Interviewer: The target is a SnoaL-like domain-containing protein, with this sequence: MTRPDLRQRTRAYYHAIDGDDYDQLASLLAPSFVHDRPDQTIEGRDRFVQFMREERPQTDTTHPLDGLYCRQKDSAGESTDGDDTTTAEVVARGRLLDTDGECIVGFVDVFTFAGDDIERIETYTR

The starting binder is: MPRKSFREYLRLLENAKTAEEFIAVYEEAEKHVPVPPLTEEEKKKVREDKSYWARVIMNLKAQAVG

This is the structural model for those sequences.
């Protein structure tokens, strides 16, 4: 099973951040987006975009990915209407680098999609 | 005068030799980058327990992720 759109949307998320394209960032997220991160939980797309624009301690950074893994739970055994339970999960493993290429932190992000929109990210750091 | 980046402050925190140096570096970072201020209770923990310094550093790193 191939999920190129979800991997592409995940790469687009990091490209939007790394390019300071907050309109594009917002367009990838569900309105009720939640970011579970080690320092805090950020609830709501608008609050998260504001945080990424205004509250990061360093924004001139890049998120090179070292691995990108897609998993979709297949609900093909269910044919009833009103039960669209197809869910997809993408795991991105990478590093946050400054402009000199020095690593600020290593991360694993677990993306939960609702359709094409990112509904939740759970972030682990090392 | 060019100011230090967040990553440079992280390096200074990682290399601090004393609790008072650690606190002074963190307080200087508070002036220039958006980081949560250290509370008086946290400063007390920094003075009492060097393993707490690593927890402070990891929390700062977490704030930087997307």
């Amino acid at each position: 099973m191939t999920r190129p759109d979800l991997r592409q949307r995940t790469r687009a998320y990091y490209h939007a951040i790394d390019g300071d394209d907050y309109d594009q960032l917002a367009s990838l997220l569900a309105p009720s987006f939640v970011h579970d991160r080690p320092d805090q939980t950020i609830e709501g797309r608008d609050r998260f975009v504001q945080f990424m624009r205004e509250e990061r301690p360093q924004t001139d950074t890049t998120h090179p990915l070292d691995g990108l893994y897609c998993r979709q739970k297949d609900s093909a055994g269910e044919s009833t209407d009103g039960d669209d339970t197809t869910t997809a999960e993408v795991v991105a493993r990478g590093r946050l680098l400054d402009t000199d290429g020095e690593c600020i932190v290593g991360f694993v992000d677990v993306f939960t999609f609702a359709g094409d929109d990112i509904e939740r990210i759970e972030t682990y750091t090392r | 005068m060019p100011r230090k980046s967040f990553r440079e402050y992280l390096r200074l925190l990682e290399n601090a030799k004393t609790a008072e140096e650690f606190i002074a570096v963190y307080e200087e970072a508070e002036k220039h980058v958006p980081v949560p201020p250290l509370t008086e209770e946290e400063k007390k923990k920094v003075r009492e327990d060097k393993s707490y310094w690593a927890r402070v550093i990891m929390n700062l790193k977490a704030q930087a992720v997307g």

Designer: Every structure here is a prediction, and every statement about binding is inferred from those structures rather than measured.

Interviewer: The first trial is Q63N+A64L. What happens?

Designer: A large predicted loss. In the binder's fourth helix, Q63 hydrogen-bonds through its backbone to the target's R37, and both Q63 and A64 rest against target P57. The variant has no reliable placement, so its contacts cannot explain the loss.

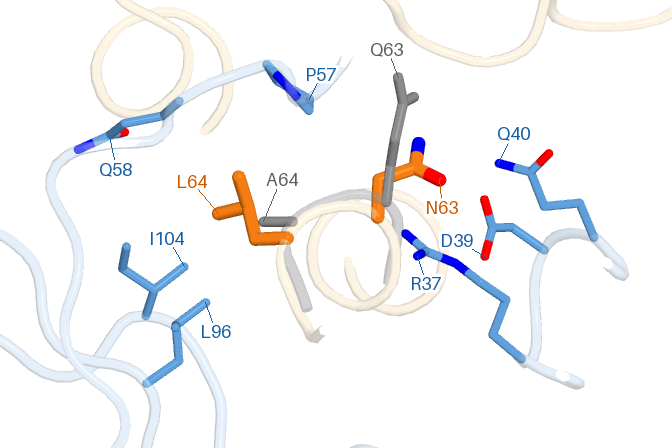
Q63N+A64L near target R37, P57 and Q58, with old side chains gray, new ones orange and target residues blue. Dashes in these pictures mark polar contacts in a single prediction; the text follows the consensus of the predictions, so the two can differ.

Interviewer: What about A64I+G66T?

Designer: It is predicted to bind far more weakly. I64 reaches beyond target P57 to Q58, L96 and I104. At the binder's C-terminus, however, T66 touches target M52 and lacks glycine's backbone hydrogen bonds to target Y13 and H63. Added packing may not repay those bonds.

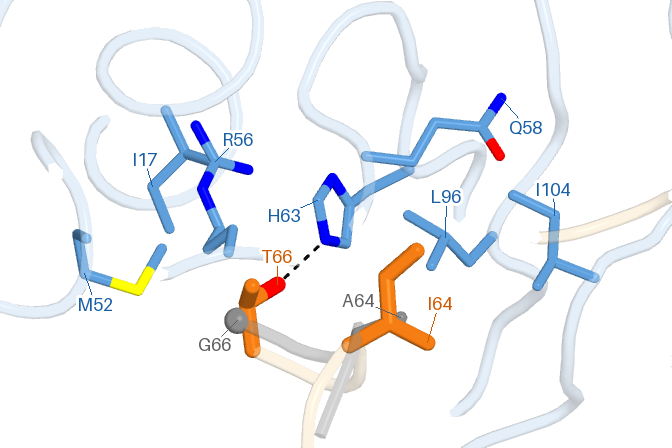
A64I+G66T with target M52, H63, L96 and I104.

Interviewer: And A62M+G66A?

Designer: That is expected to reduce affinity. M62, in the fourth helix, reaches no target residue that alanine misses. A66 keeps the backbone bond to target Y13 but trades the one to H63 for H35. Even a methyl group may shift the tail.

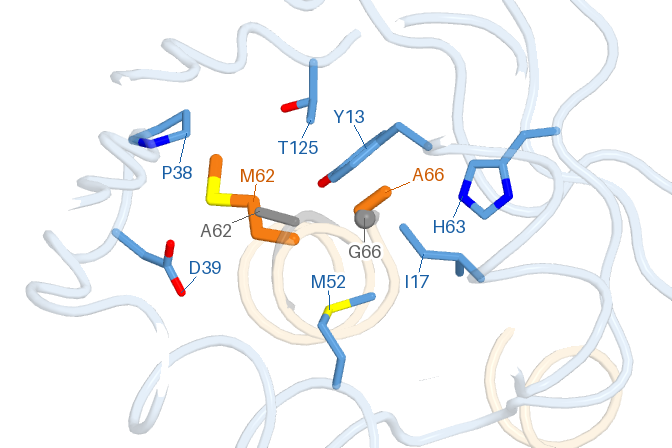
A62M+G66A with target Y13, P38, D39 and H63.

Interviewer: How does V35N+A64S fare?

Designer: A predicted loss. Binder loop position 35 only grazes target P57 either way. S64 exchanges packing on P57 for hydrogen bonds to target R56 and Q58. Meanwhile, the binder's F6 and R7 lose target I104, and R7 loses its bond to Q58, which may offset serine's new bonds.

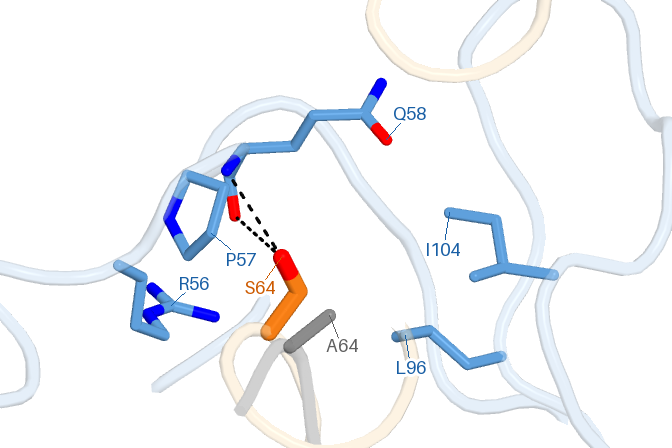
A64S with target R56, P57 and Q58.

Interviewer: Next is L10F+Q63E.

Designer: This is expected to reduce affinity sharply, and no dependable pose emerges. The binder's L10, in the first helix, only brushes target I104. Glutamate at 63 would bring negative charge near the target's acidic D39 and E55, so repulsion is plausible, though the bulkier F10 could also matter.

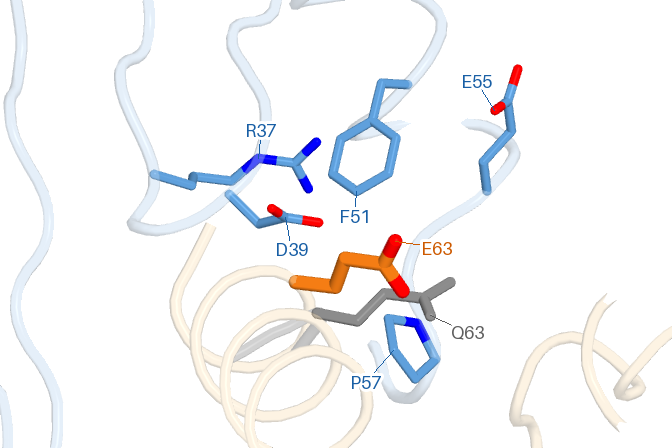
Q63E with target R37, D39 and E55.

Interviewer: What does R7K+V65L do?

Designer: It is predicted to bind more tightly, and becomes the working design. In the first helix, R7 forms a salt bridge with target D98 and also contacts Q58, E102 and I104. K7 instead pairs with the acidic loop residues D98, D100 and E102. In the tail, L65 keeps the backbone bond to target R37 and moves its packing from T123 to L96, V105 and F107, hydrophobic strand residues that suit leucine. Either edit could be responsible.

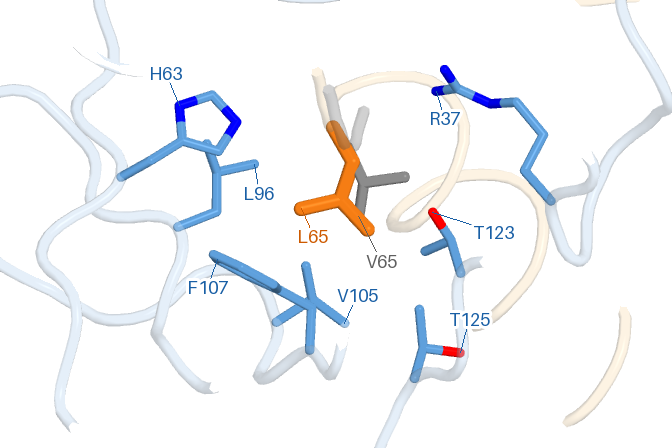
V65L with target L96, V105, F107 and T123.

Interviewer: From there, what about Q63N+A64Y?

Designer: A large predicted loss, with no trustworthy pose. The binder's Q63 now packs on target F51 and P57 and hydrogen-bonds to the E55 backbone. The shorter asparagine might not reach, and tyrosine might crowd alanine's place against P57.

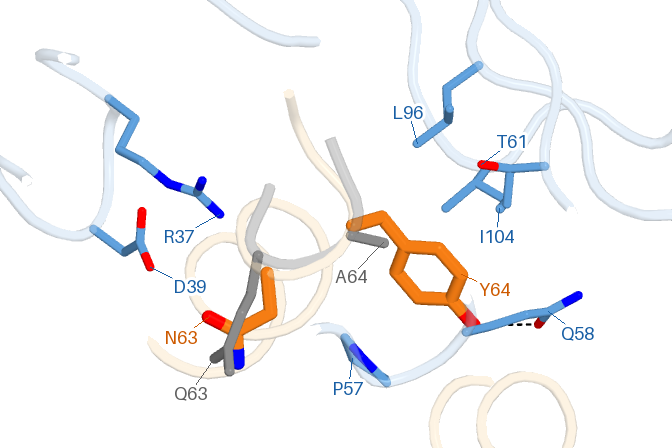
Q63N+A64Y with target R37, P57 and Q58.

Interviewer: And K7L+K61W?

Designer: It is predicted to bind much more weakly, and its placement is uncertain. Leucine cannot form K7's salt bridges with the target's acidic loop. Tryptophan may also fit poorly where K61, in the fourth helix, lies against target I104 and V105.

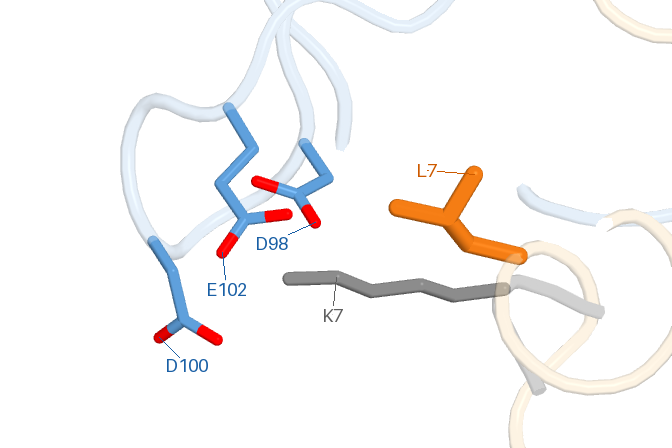
K7L with target D98, D100 and E102.

Interviewer: What comes of F6Y+G66W?

Designer: A steep predicted loss, without a credible pose. Tyrosine adds a hydroxyl to the first-helix ring that packs on target P57 and Q58. Tryptophan puts great bulk where glycine's backbone bonds to target Y13 and H63, and may not fit.

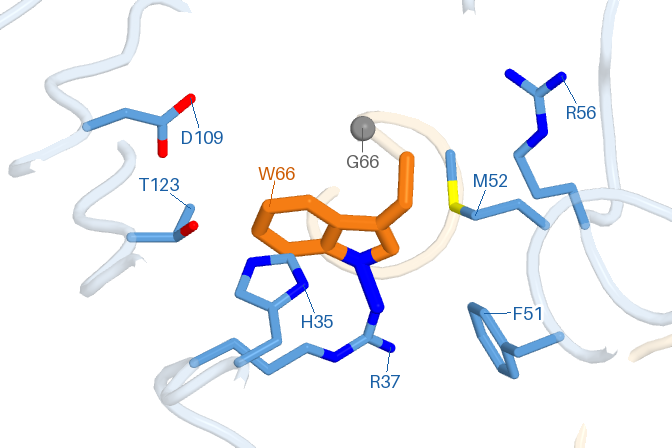
G66W with target H35, R37, F51 and M52.

Interviewer: How about F6I+M58F?

Designer: The pair is expected to reduce affinity greatly. Isoleucine replaces the flat ring against target P57 and Q58, while phenylalanine stiffens the fourth-helix side chain lying on target R126. With no reliable pose, the cause stays open.

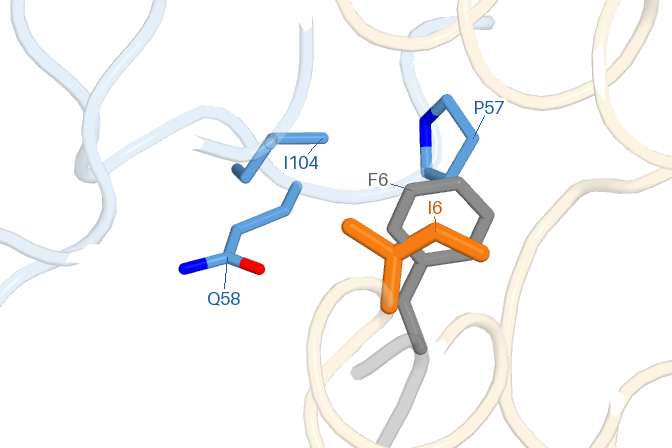
F6I with target P57, Q58 and I104.

Interviewer: Next comes P34N+L65I.

Designer: It is predicted to bind more weakly. The binder's loop residue P34 packs on target E55, R56 and P57, whereas N34 bonds to the R56 backbone and loses P57. I65 keeps target V105 and F107 but swaps L96 for T123. Branching near the backbone, as in valine, may limit its reach.

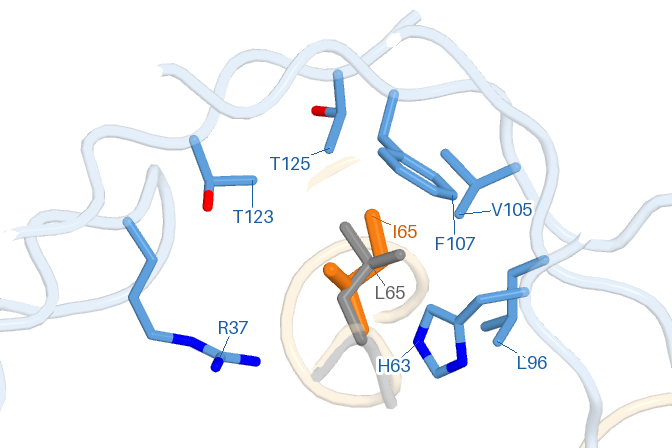
L65I with target L96, V105, F107 and T123.

Interviewer: And K61M+Q63Y?

Designer: A large predicted loss. M61 keeps target V105 but loses I104, while Y63 keeps glutamine's contacts and adds target D39. Further away, the binder's K7 loses its salt bridges to target D98 and D100, and G66 its bond to target H63. The cost may lie in those distant changes.

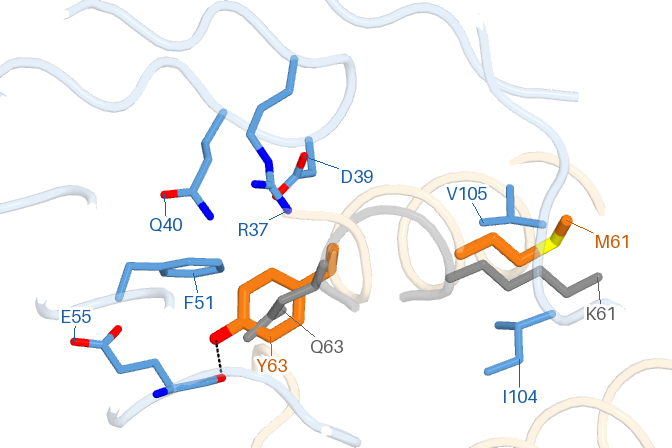
K61M+Q63Y with target D39, F51, I104 and V105.

Interviewer: What happens with F6W+L60N?

Designer: It is predicted to bind far more weakly, and no convincing pose is found. Tryptophan may be too big for F6's place on target P57 and Q58. L60 only skims target P57, but asparagine is a poor helix former and could unsettle the binder's fourth helix.

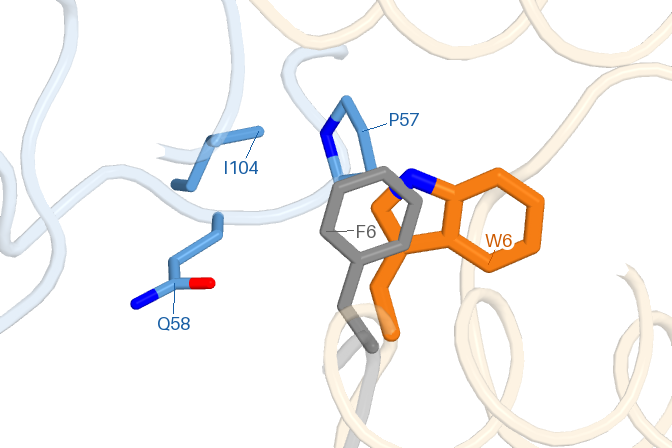
F6W, laid onto the earlier design's pose, with target P57, Q58 and I104.

Interviewer: And with A62L+L65S?

Designer: Expect a much reduced affinity. L62 adds contact with target T125, but S65 keeps only the backbone bond to target R37, giving up L96, V105 and F107. A small polar side chain probably leaves that hydrophobic patch uncovered. The binder's Q63 also loses its bond to R37.

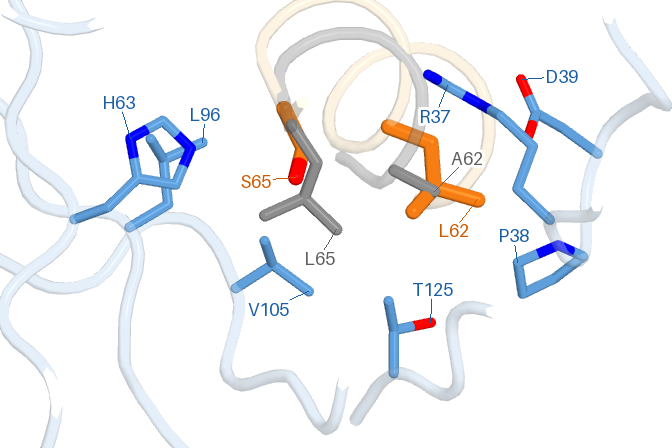
A62L+L65S with target R37, L96, V105 and T125.

Interviewer: What about V35I+L60I?

Designer: Predicted binding is about the same, so neither edit is kept. I35 packs on target P57, which valine only grazes, and I60 remains as marginal as leucine. These edge positions seem to tolerate similar hydrophobic side chains.

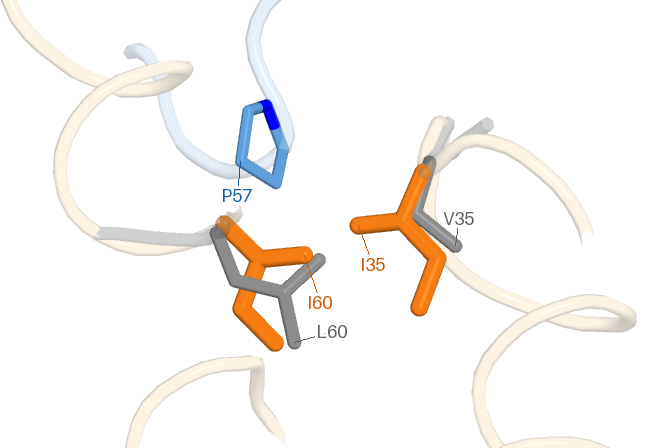
V35I+L60I with target P57.

Interviewer: How does L12A+Q63R turn out?

Designer: It is expected to enhance affinity, and both edits enter the working design. Position 12, in the first helix, has no lasting target contact before or after. R63 retains glutamine's packing on target F51 and P57 and its bonds to R37 and the E55 backbone, and adds a salt bridge with E55. That charge pairing is the likelier cause, though L12A could contribute indirectly.

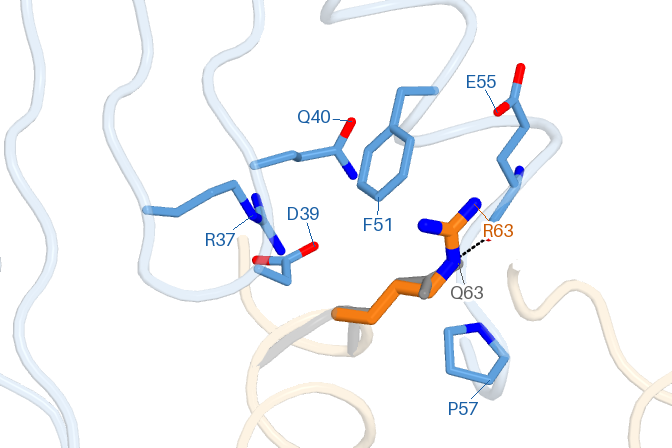
Q63R with target R37, F51, E55 and P57.

Interviewer: Then M58L+R63Q?

Designer: A predicted loss. The binder's M58 now packs on target V105 and R126, which the shorter leucine hardly reaches. Returning to Q63 also removes the salt bridge with target E55, so both edits give something up.

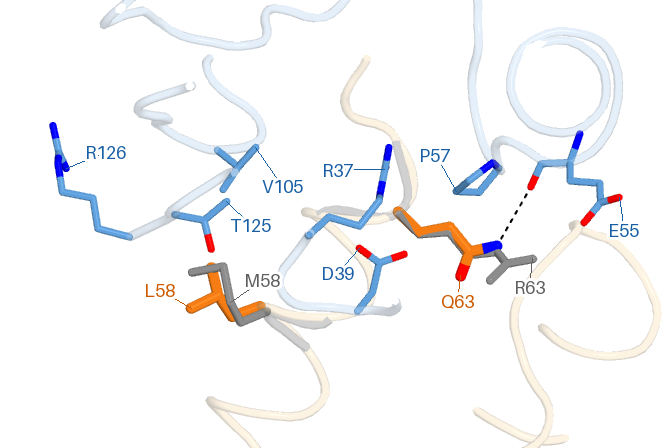
M58L+R63Q with target E55, V105 and R126.

Interviewer: And K4L+R63Q?

Designer: This is predicted to bind more weakly. Position 4, in the binder's opening loop, stays clear of lasting target contact, while Q63 again lacks the salt bridge to target E55. That strengthens the case for arginine, although K4L also removes a positive charge.

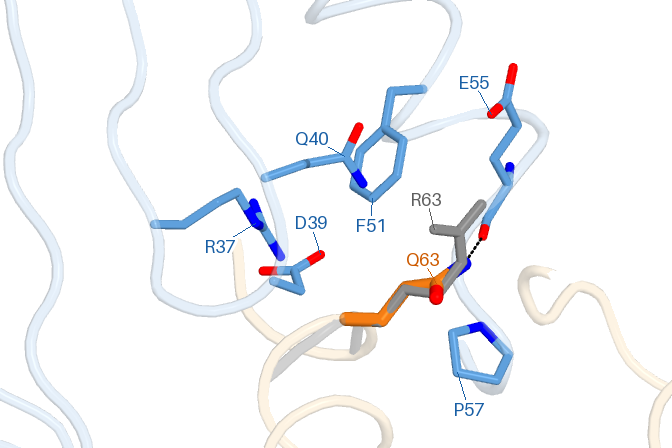
R63Q with target R37, F51, E55 and P57.

Interviewer: What about F6L+A62R?

Designer: A large predicted loss. L6 still packs on target P57 and Q58. R62 hydrogen-bonds to target T125 but leaves D39, and the binder's K61 loses target V105. These modest shifts do not readily explain so large a drop.

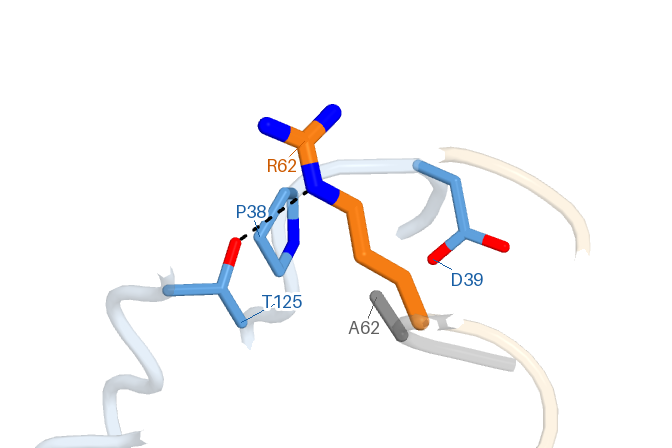
A62R with target P38, D39 and T125.

Interviewer: Which design comes out best overall?

Designer: The one carrying R7K+L12A+Q63R+V65L. Its interface is confidently modelled, and it is predicted to bind far more tightly than the start. Its sequence is: MPRKSFKEYLRALENAKTAEEFIAVYEEAEKHVPVPPLTEEEKKKVREDKSYWARVIMNLKARALG

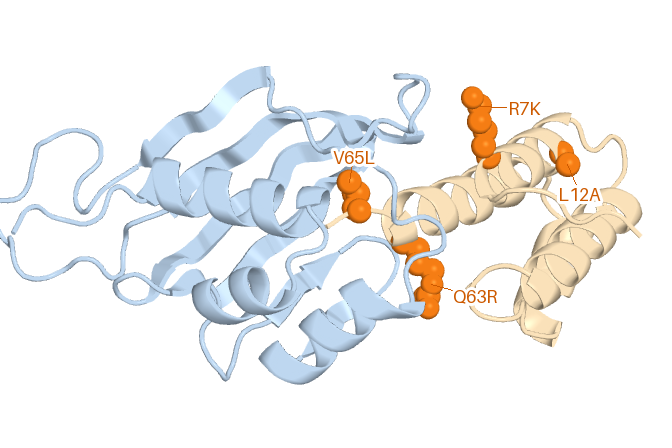
The whole final complex, with the target pale blue, the binder pale orange and side chains that differ from the start as orange spheres.

Interviewer: What does this target want from a binder?

Designer: The predictions favor an interface carried by the end of the fourth helix and the tail, with backbone hydrogen bonds from binder positions 62, 63 and 65 to target R37, and from 66 to target Y13 and H63. They favor positive charge facing acidic residues: lysine at 7 for target D98, D100 and E102, and arginine at 63 for target E55. At 65 they favor leucine, covering target L96, V105 and F107.

Around that core, they favor keeping the binder's F6 and P34 against the target's P57 loop, M58 against target V105 and R126, and K61 against target I104 and V105. Binder positions 62, 64 and 66 do best with their small alanine, alanine and glycine.

The predictions argue against bulk at those small positions, replacing F6, removing the charge at 7, a short or acidic side chain at 63, and a small polar one at 65. Because the edits come in pairs, each of these preferences is an inference.